The target is a GFA family protein from Sphingomonadaceae.

Target sequence: MIIASCHCGGVELELPRAPEEILQCNCSICRKSGFMGVYYRDGEVAVRGAVDGYVRSDMAEPPCMTMWRCKTCGILTHWTLLDEWPYADMPRPDRMGVNARLLDPALIEGLPVQHNDGASM

Starting nanobody, numbered sequentially along the chain: QVKLEESGGGSVQAGGSLRLSCAASGHSLRILIMGWFRQVPGKEREGVARIQTGSGSTWYADSVRDRFTISQDNAKNTVYLQMNSLKLEDTAIYYCTLGPAFIPFNDEDAVVWGQGTQVTVSS

Predicted starting complex, target first:
Amino acid sequence: MIIASCHCGGVELELPRAPEEILQCNCSICRKSGFMGVYYRDGEVAVRGAVDGYVRSDMAEPPCMTMWRCKTCGILTHWTLLDEWPYADMPRPDRMGVNARLLDPALIEGLPVQHNDGASM
Amino acid sequence: QVKLEESGGGSVQAGGSLRLSCAASGHSLRILIMGWFRQVPGKEREGVARIQTGSGSTWYADSVRDRFTISQDNAKNTVYLQMNSLKLEDTAIYYCTLGPAFIPFNDEDAVVWGQGTQVTVSS
Repeated sequence: MIIASCHCGGVELELPRAPEEILQCNCSICRKSGFMGVYYRDGEVAVRGAVDGYVRSDMAEPPCMTMWRCKTCGILTHWTLLDEWPYADMPRPDRMGVNARLLDPALIEGLPVQHNDGASM
Repeated sequence: QVKLEESGGGSVQAGGSLRLSCAASGHSLRILIMGWFRQVPGKEREGVARIQTGSGSTWYADSVRDRFTISQDNAKNTVYLQMNSLKLEDTAIYYCTLGPAFIPFNDEDAVVWGQGTQVTVSS
């Protein structure tokens, strides 16, 4: 069990296992915030503490993803897909993302990095 | 509901070429990640190649880089995998996959899978 936290300690994420891969996205949110993705299935990550959500307005319509941040220090901690999935023609992915910058650097150093072209969306 | 129509598999001698195709229908998203995974029975699936439709951004596994080319025909919602200089180790079931372009794309994140197409490379 791995604990990742924001800067102030007000939000903690409990991860079931160490990540095996980093996804580096070039989209505007990731570029501006420094978010580095490590990925888990819905429900595998326990989130404790007060968070604020931002439903991304810059993706395909209708919006489907919430970016979460610590309510106190503002650090972007994770994202989730909306429970009410808006795309009837496609299954909801069983995925959520955690900001790898919240993990001990030793857990992420040397991991393979997959690059995603989110800016073209 | 999204449907993937796969074609192009078969048998070929080492050094030969095959072209796989995958046509997507029944989706409302303009921008997708499409691609192929392959699986040798008893082994884990591995990603082969993927393309983000629209932008044309591509990714290739190291084992197929410079031998395989993924391309798209957006007018037909179809992607192609040109497989050149085929090796015995390329023998596998190849699965066309599709997912939304705004999430990472790997074997656990692909949301639609094709039926699979056997590719067999012989000496």

Every structure and effect described here came from a computer prediction, and none was measured.

Round 1 combined L98P and F105Y in the binder's CDR3, and the pair was predicted to bind far worse. L98 had rested against the target's M90, while F105 only grazed its Q114. After the swaps, the model could not place the nanobody reliably. Proline restricts the backbone and may have distorted the loop, but either swap could have been responsible. The starting design remained the baseline.

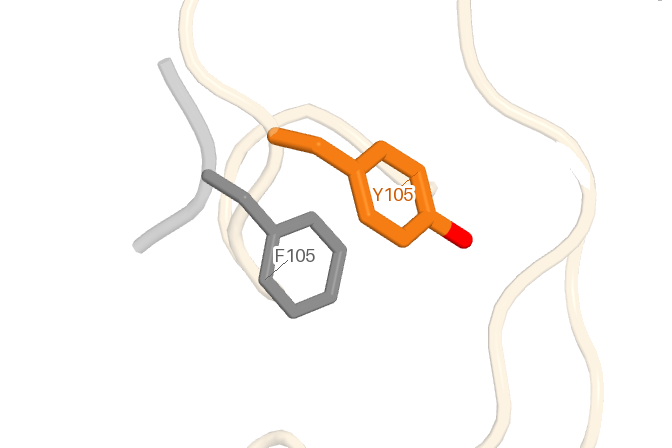
F105Y, with the old side chain in gray and the new one in orange; target residues, blue in these close-ups, are too distant to appear here. Each close-up shows one of several predicted models, with close polar atoms joined by dashes; the text follows the consensus of the predictions, so the two can differ.

In round 2, P104S in CDR3 left predicted binding about the same. The proline had packed against the target's Y39, whereas serine touched L23 and formed a hydrogen bond with Q114. Trading a nonpolar ring for a small polar group apparently came out even, and the baseline kept its proline.

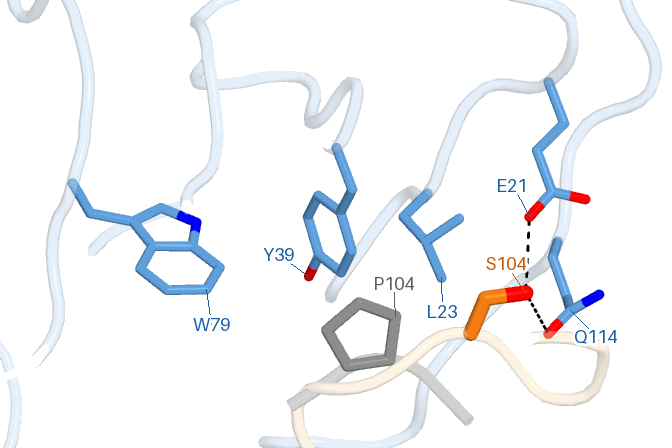
P104S beside target residues E21, L23, Y39, W79 and Q114.

Round 3 tried L32D in CDR1, with no real change in predicted binding. Leucine had only brushed the target's M90, and aspartate found no lasting partner. Some packing appeared elsewhere, including binder F102 against target W79. Position 32 seemed peripheral enough to tolerate a charge, and the swap was dropped.

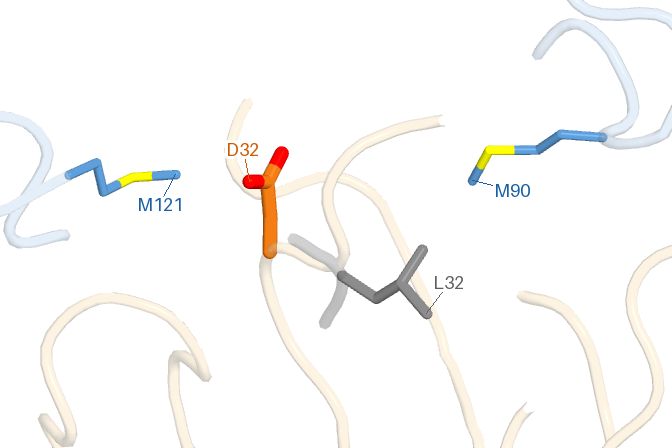
L32D with the target's M90 and M121.

R50Y in CDR2 and D109Y in CDR3 came together in round 4, and the design was predicted to bind about as well as the baseline. Position 50 went from packing against the target's Q114 to skimming it. Position 109 gave up a salt bridge with the target's R95 and made no steady contact in return. Neither swap was kept, but the result suggested that this salt bridge was dispensable.

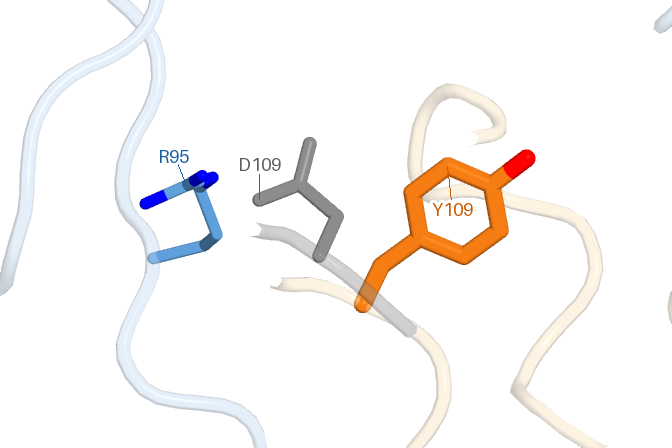
D109Y and the target's R95.

Round 5 reversed a CDR3 charge with E108R, which was predicted to bind better. Glutamate had paired with the target's R95, and arginine paired with its E20 instead. The loop also gained packing, with binder I103 against target L81 and binder P104 against target W79, while the P104 backbone hydrogen-bonded to R95. With neighboring D109 already able to engage R95, a positive side chain may have made better use of the mixed charges here. E108R entered the baseline.

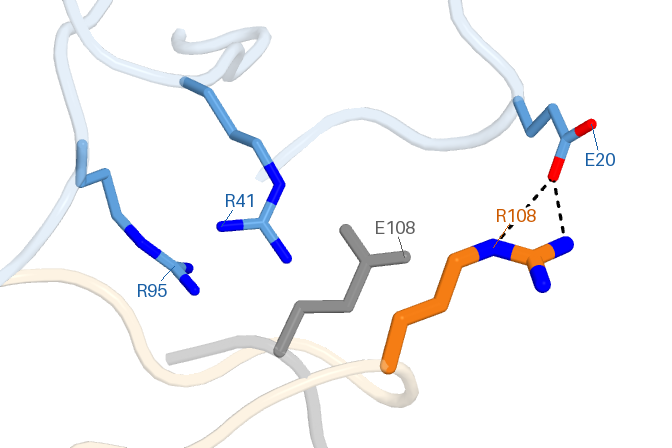
E108R among target residues E20, R41 and R95.

Predicted binding improved again with round 6's CDR3 swap, I103L. Isoleucine had touched the target's L81 and P93, while leucine lay against Y39, W79, P93 and R95. The two side chains are the same size, but leucine branches farther from the backbone, which may have suited this partly aromatic surface.

The nanobody also shifted, so that its R50 hydrogen-bonded to the backbone of target H115 and its A101 backbone to target N116. Some contacts disappeared, including the bond from binder S57 to target D117. I103L was carried forward.

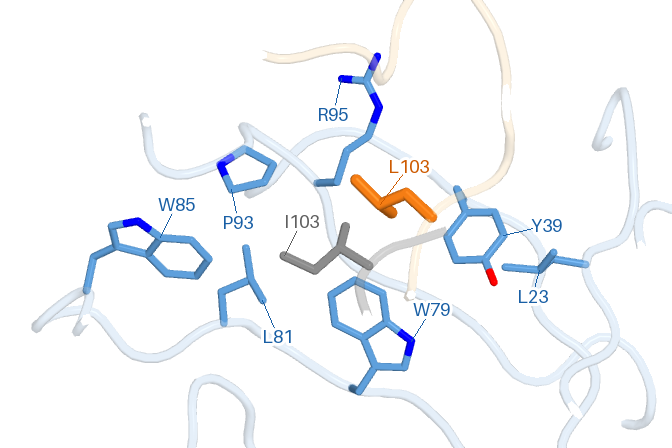
I103L with target residues including Y39, W79, L81, P93 and R95.

Round 7 brought Q52I to CDR2 and made little difference to predicted binding. Glutamine had hydrogen-bonded to the backbone of the target's D117. Isoleucine cannot make that side-chain bond and leaned on the target's N116 instead. New contacts from binder R30, including a salt bridge to target D89, may have offset the loss. The baseline stood.

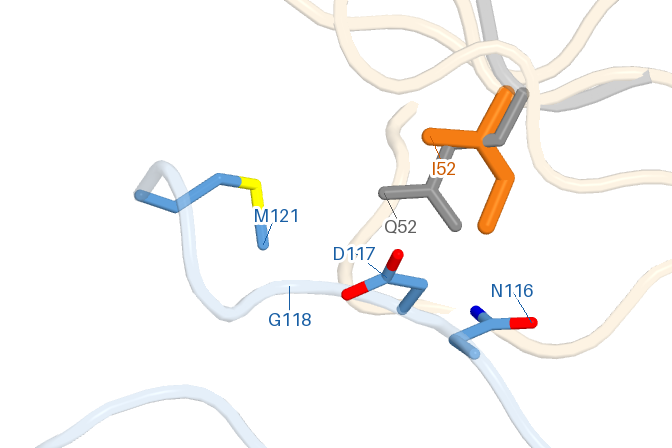
Q52I near the target's N116, D117, G118 and M121.

Round 8 paired R30Y in CDR1 with F102L in CDR3, a combination predicted to bind much worse. The tyrosine packed against the target's Y87 and M90, where arginine had held no steady contact. But F102 had nestled against target M65, W79 and L81, and the smaller leucine reached only C64 and M65. The pose moved, and the hydrogen bonds to target H115 and N116 were lost. A poorly filled hydrophobic patch was a plausible cause, though the swaps were not separated. Both were discarded.

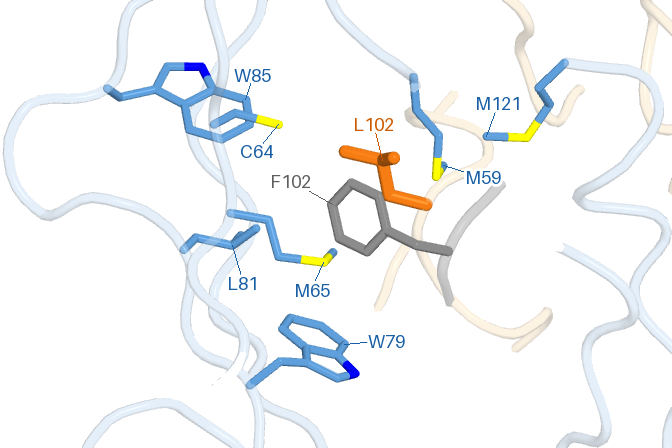
F102L with target residues including C64, M65, W79 and L81.

With F105I in CDR3, round 9 was predicted to bind worse. The backbone of F105 had hydrogen-bonded to the target's Q114, whereas isoleucine made only glancing contact with L23 and N116. The binder's bonds to target H115 and N116 also went, although its S57 regained target D117. The aromatic ring may have helped hold the loop alongside this target strand, and it stayed in the baseline.

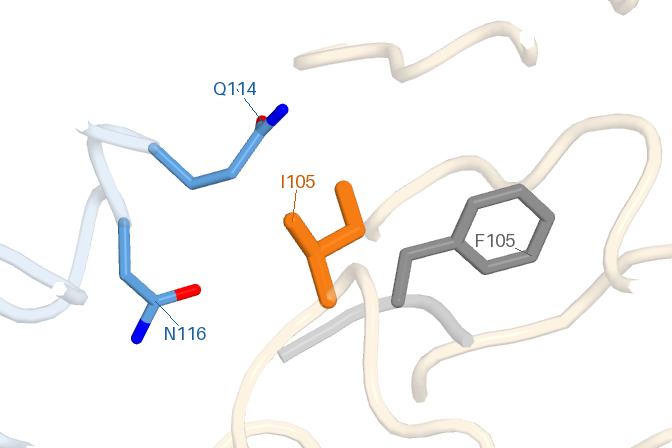
F105I next to the target's Q114 and N116.

Round 10 made the single CDR3 swap F102E, and predicted binding fell sharply. Phenylalanine's packing against the target's M65, W79 and L81 gave way to a complex with no dependable pose. Burying a charge among nonpolar side chains is costly, and losing the ring probably compounded that. The baseline kept F102.

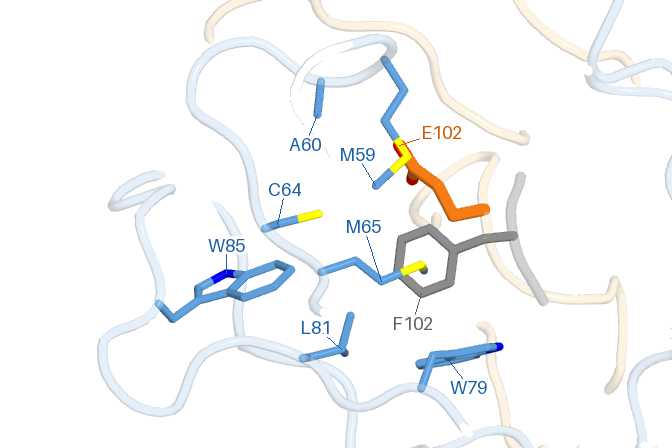
F102E with target residues including M59, C64, M65, W79, L81 and W85.

D109N, the CDR3 swap of round 11, was predicted to bind better. Aspartate had formed a salt bridge with the target's R95, but it also sat near the negatively charged E21. Neutral asparagine hydrogen-bonded to R95, presumably without that repulsion. The tyrosine in round 4 had also removed the charge but lost touch with R95, which may be why no gain appeared then. CDR1 contacts rearranged too, with binder I31 meeting target Y87. D109N joined the baseline.

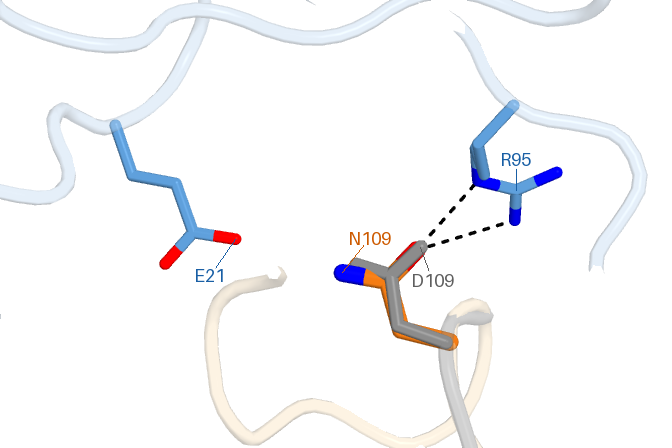
D109N with the target's E21 and R95.

Round 12 tested F105L in CDR3, and the design was predicted to bind far worse. Leucine preserved the backbone hydrogen bond to the target's Q114, so the direct contacts did not explain the drop. As with isoleucine, binder R50 lost its bond to target H115, hinting that the ring supported the surrounding structure. The swap was rejected.

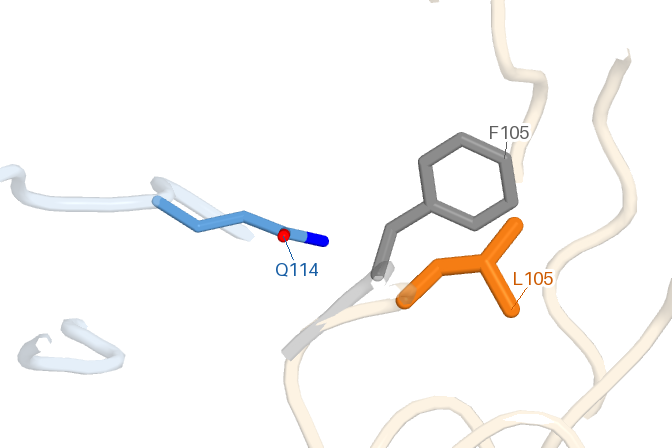
F105L beside the target's Q114.

Round 13 combined Q52E in CDR2 with P100F in CDR3, and the pair was predicted to bind better. Glutamate kept glutamine's contacts with the target's N116 and D117. Phenylalanine retained proline's packing against target M90 and P93 and extended it to W85 and Y87. A large ring suits such an aromatic surface, making P100F the likelier contributor, but neither swap was tested alone. Both went into the baseline.

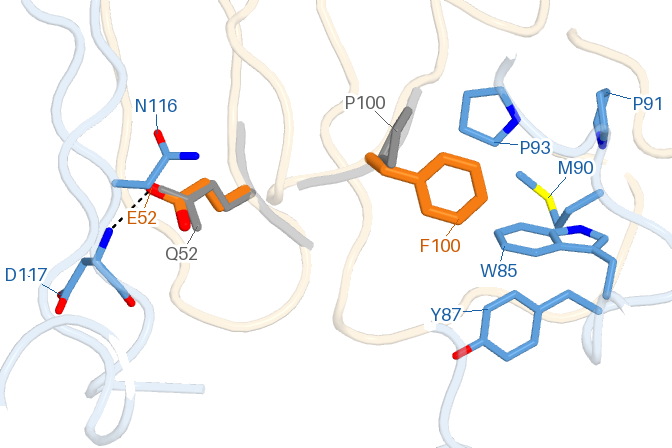
P100F and Q52E with target residues including W85, Y87, M90, P93, N116 and D117.

In round 14, L98Y and P104R, both in CDR3, were together predicted to bind much worse. Tyrosine barely reached the target's D89 and M90, weakening the contact that leucine had made with M90. Arginine kept proline's packing against target E21, L23 and Y39, and added a salt bridge to E21 and hydrogen bonds to the backbone of I22 and P112. A poor fit at position 98 or strain from accommodating the arginine may have outweighed those additions. Neither was retained.

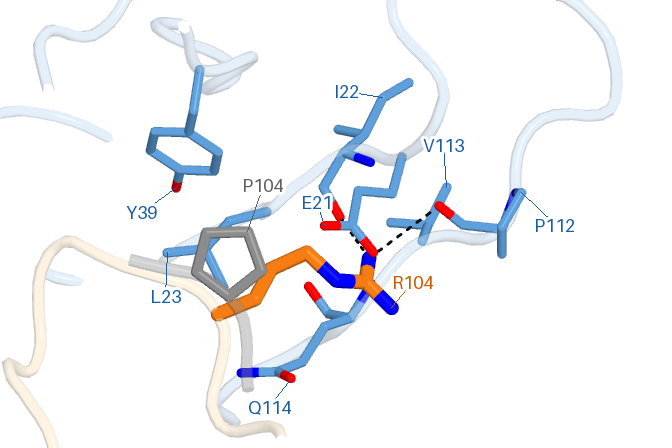
P104R with target residues including E21, I22, L23, Y39, P112 and Q114.

Round 15 introduced G54L in CDR2 and L98F in CDR3, giving a design predicted to bind far worse. The new leucine packed against the target's S120, which glycine had only grazed, and phenylalanine still touched its M90. Elsewhere, binder R50 lost its bond to target H115. Added bulk or the loss of glycine's flexibility could have been at fault, but the contacts did not settle it. The baseline was unchanged.

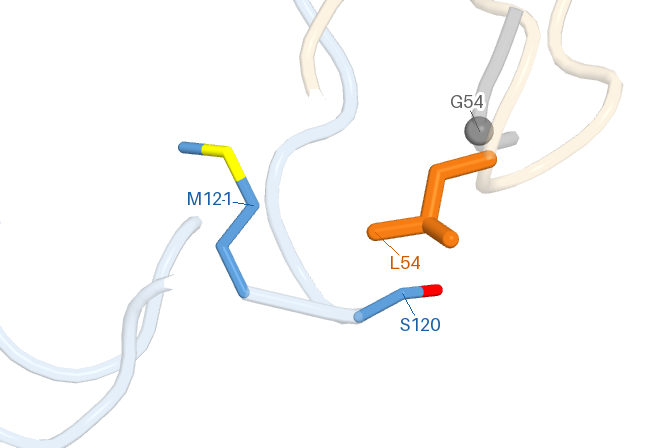
G54L near the target's S120 and M121.

The best design was therefore the one from round 13, carrying Q52E, P100F, I103L, E108R and D109N. It was predicted to bind far better than the starting nanobody, with a confidently modelled interface.

Final sequence: QVKLEESGGGSVQAGGSLRLSCAASGHSLRILIMGWFRQVPGKEREGVARIETGSGSTWYADSVRDRFTISQDNAKNTVYLQMNSLKLEDTAIYYCTLGFAFLPFNDRNAVVWGQGTQVTVSS

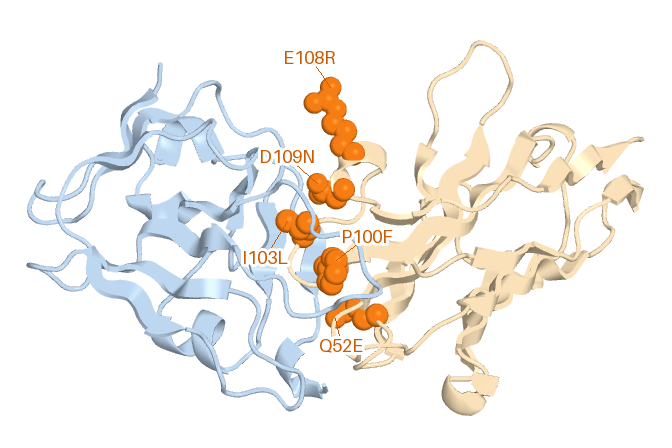
The final complex, with the target in pale blue, the binder in pale orange and the side chains that differ from the start as orange spheres.

Against this target, the predictions favor a CDR3 that covers the nonpolar surface with well-fitted side chains. That means phenylalanine at binder position 102 against the target's M65, W79 and L81, and leucine at 103 against its Y39, W79 and P93. Phenylalanine at 100 probably helps by reaching target W85 and Y87. Around the target's E20, E21 and R95, they favor arginine at binder position 108 and a neutral hydrogen-bonding residue at 109. They also favor keeping the binder's F105, along with the hydrogen bonds to the target's Q114–D117 stretch.

The predictions argue against an acidic residue at binder position 102 and against isoleucine or leucine at 105. Leucine looks safest at 98, beside the target's M90, although its replacements were only tried alongside other swaps. Binder positions 32 and 52 appear more forgiving, and extra contacts alone are no assurance of better predicted binding.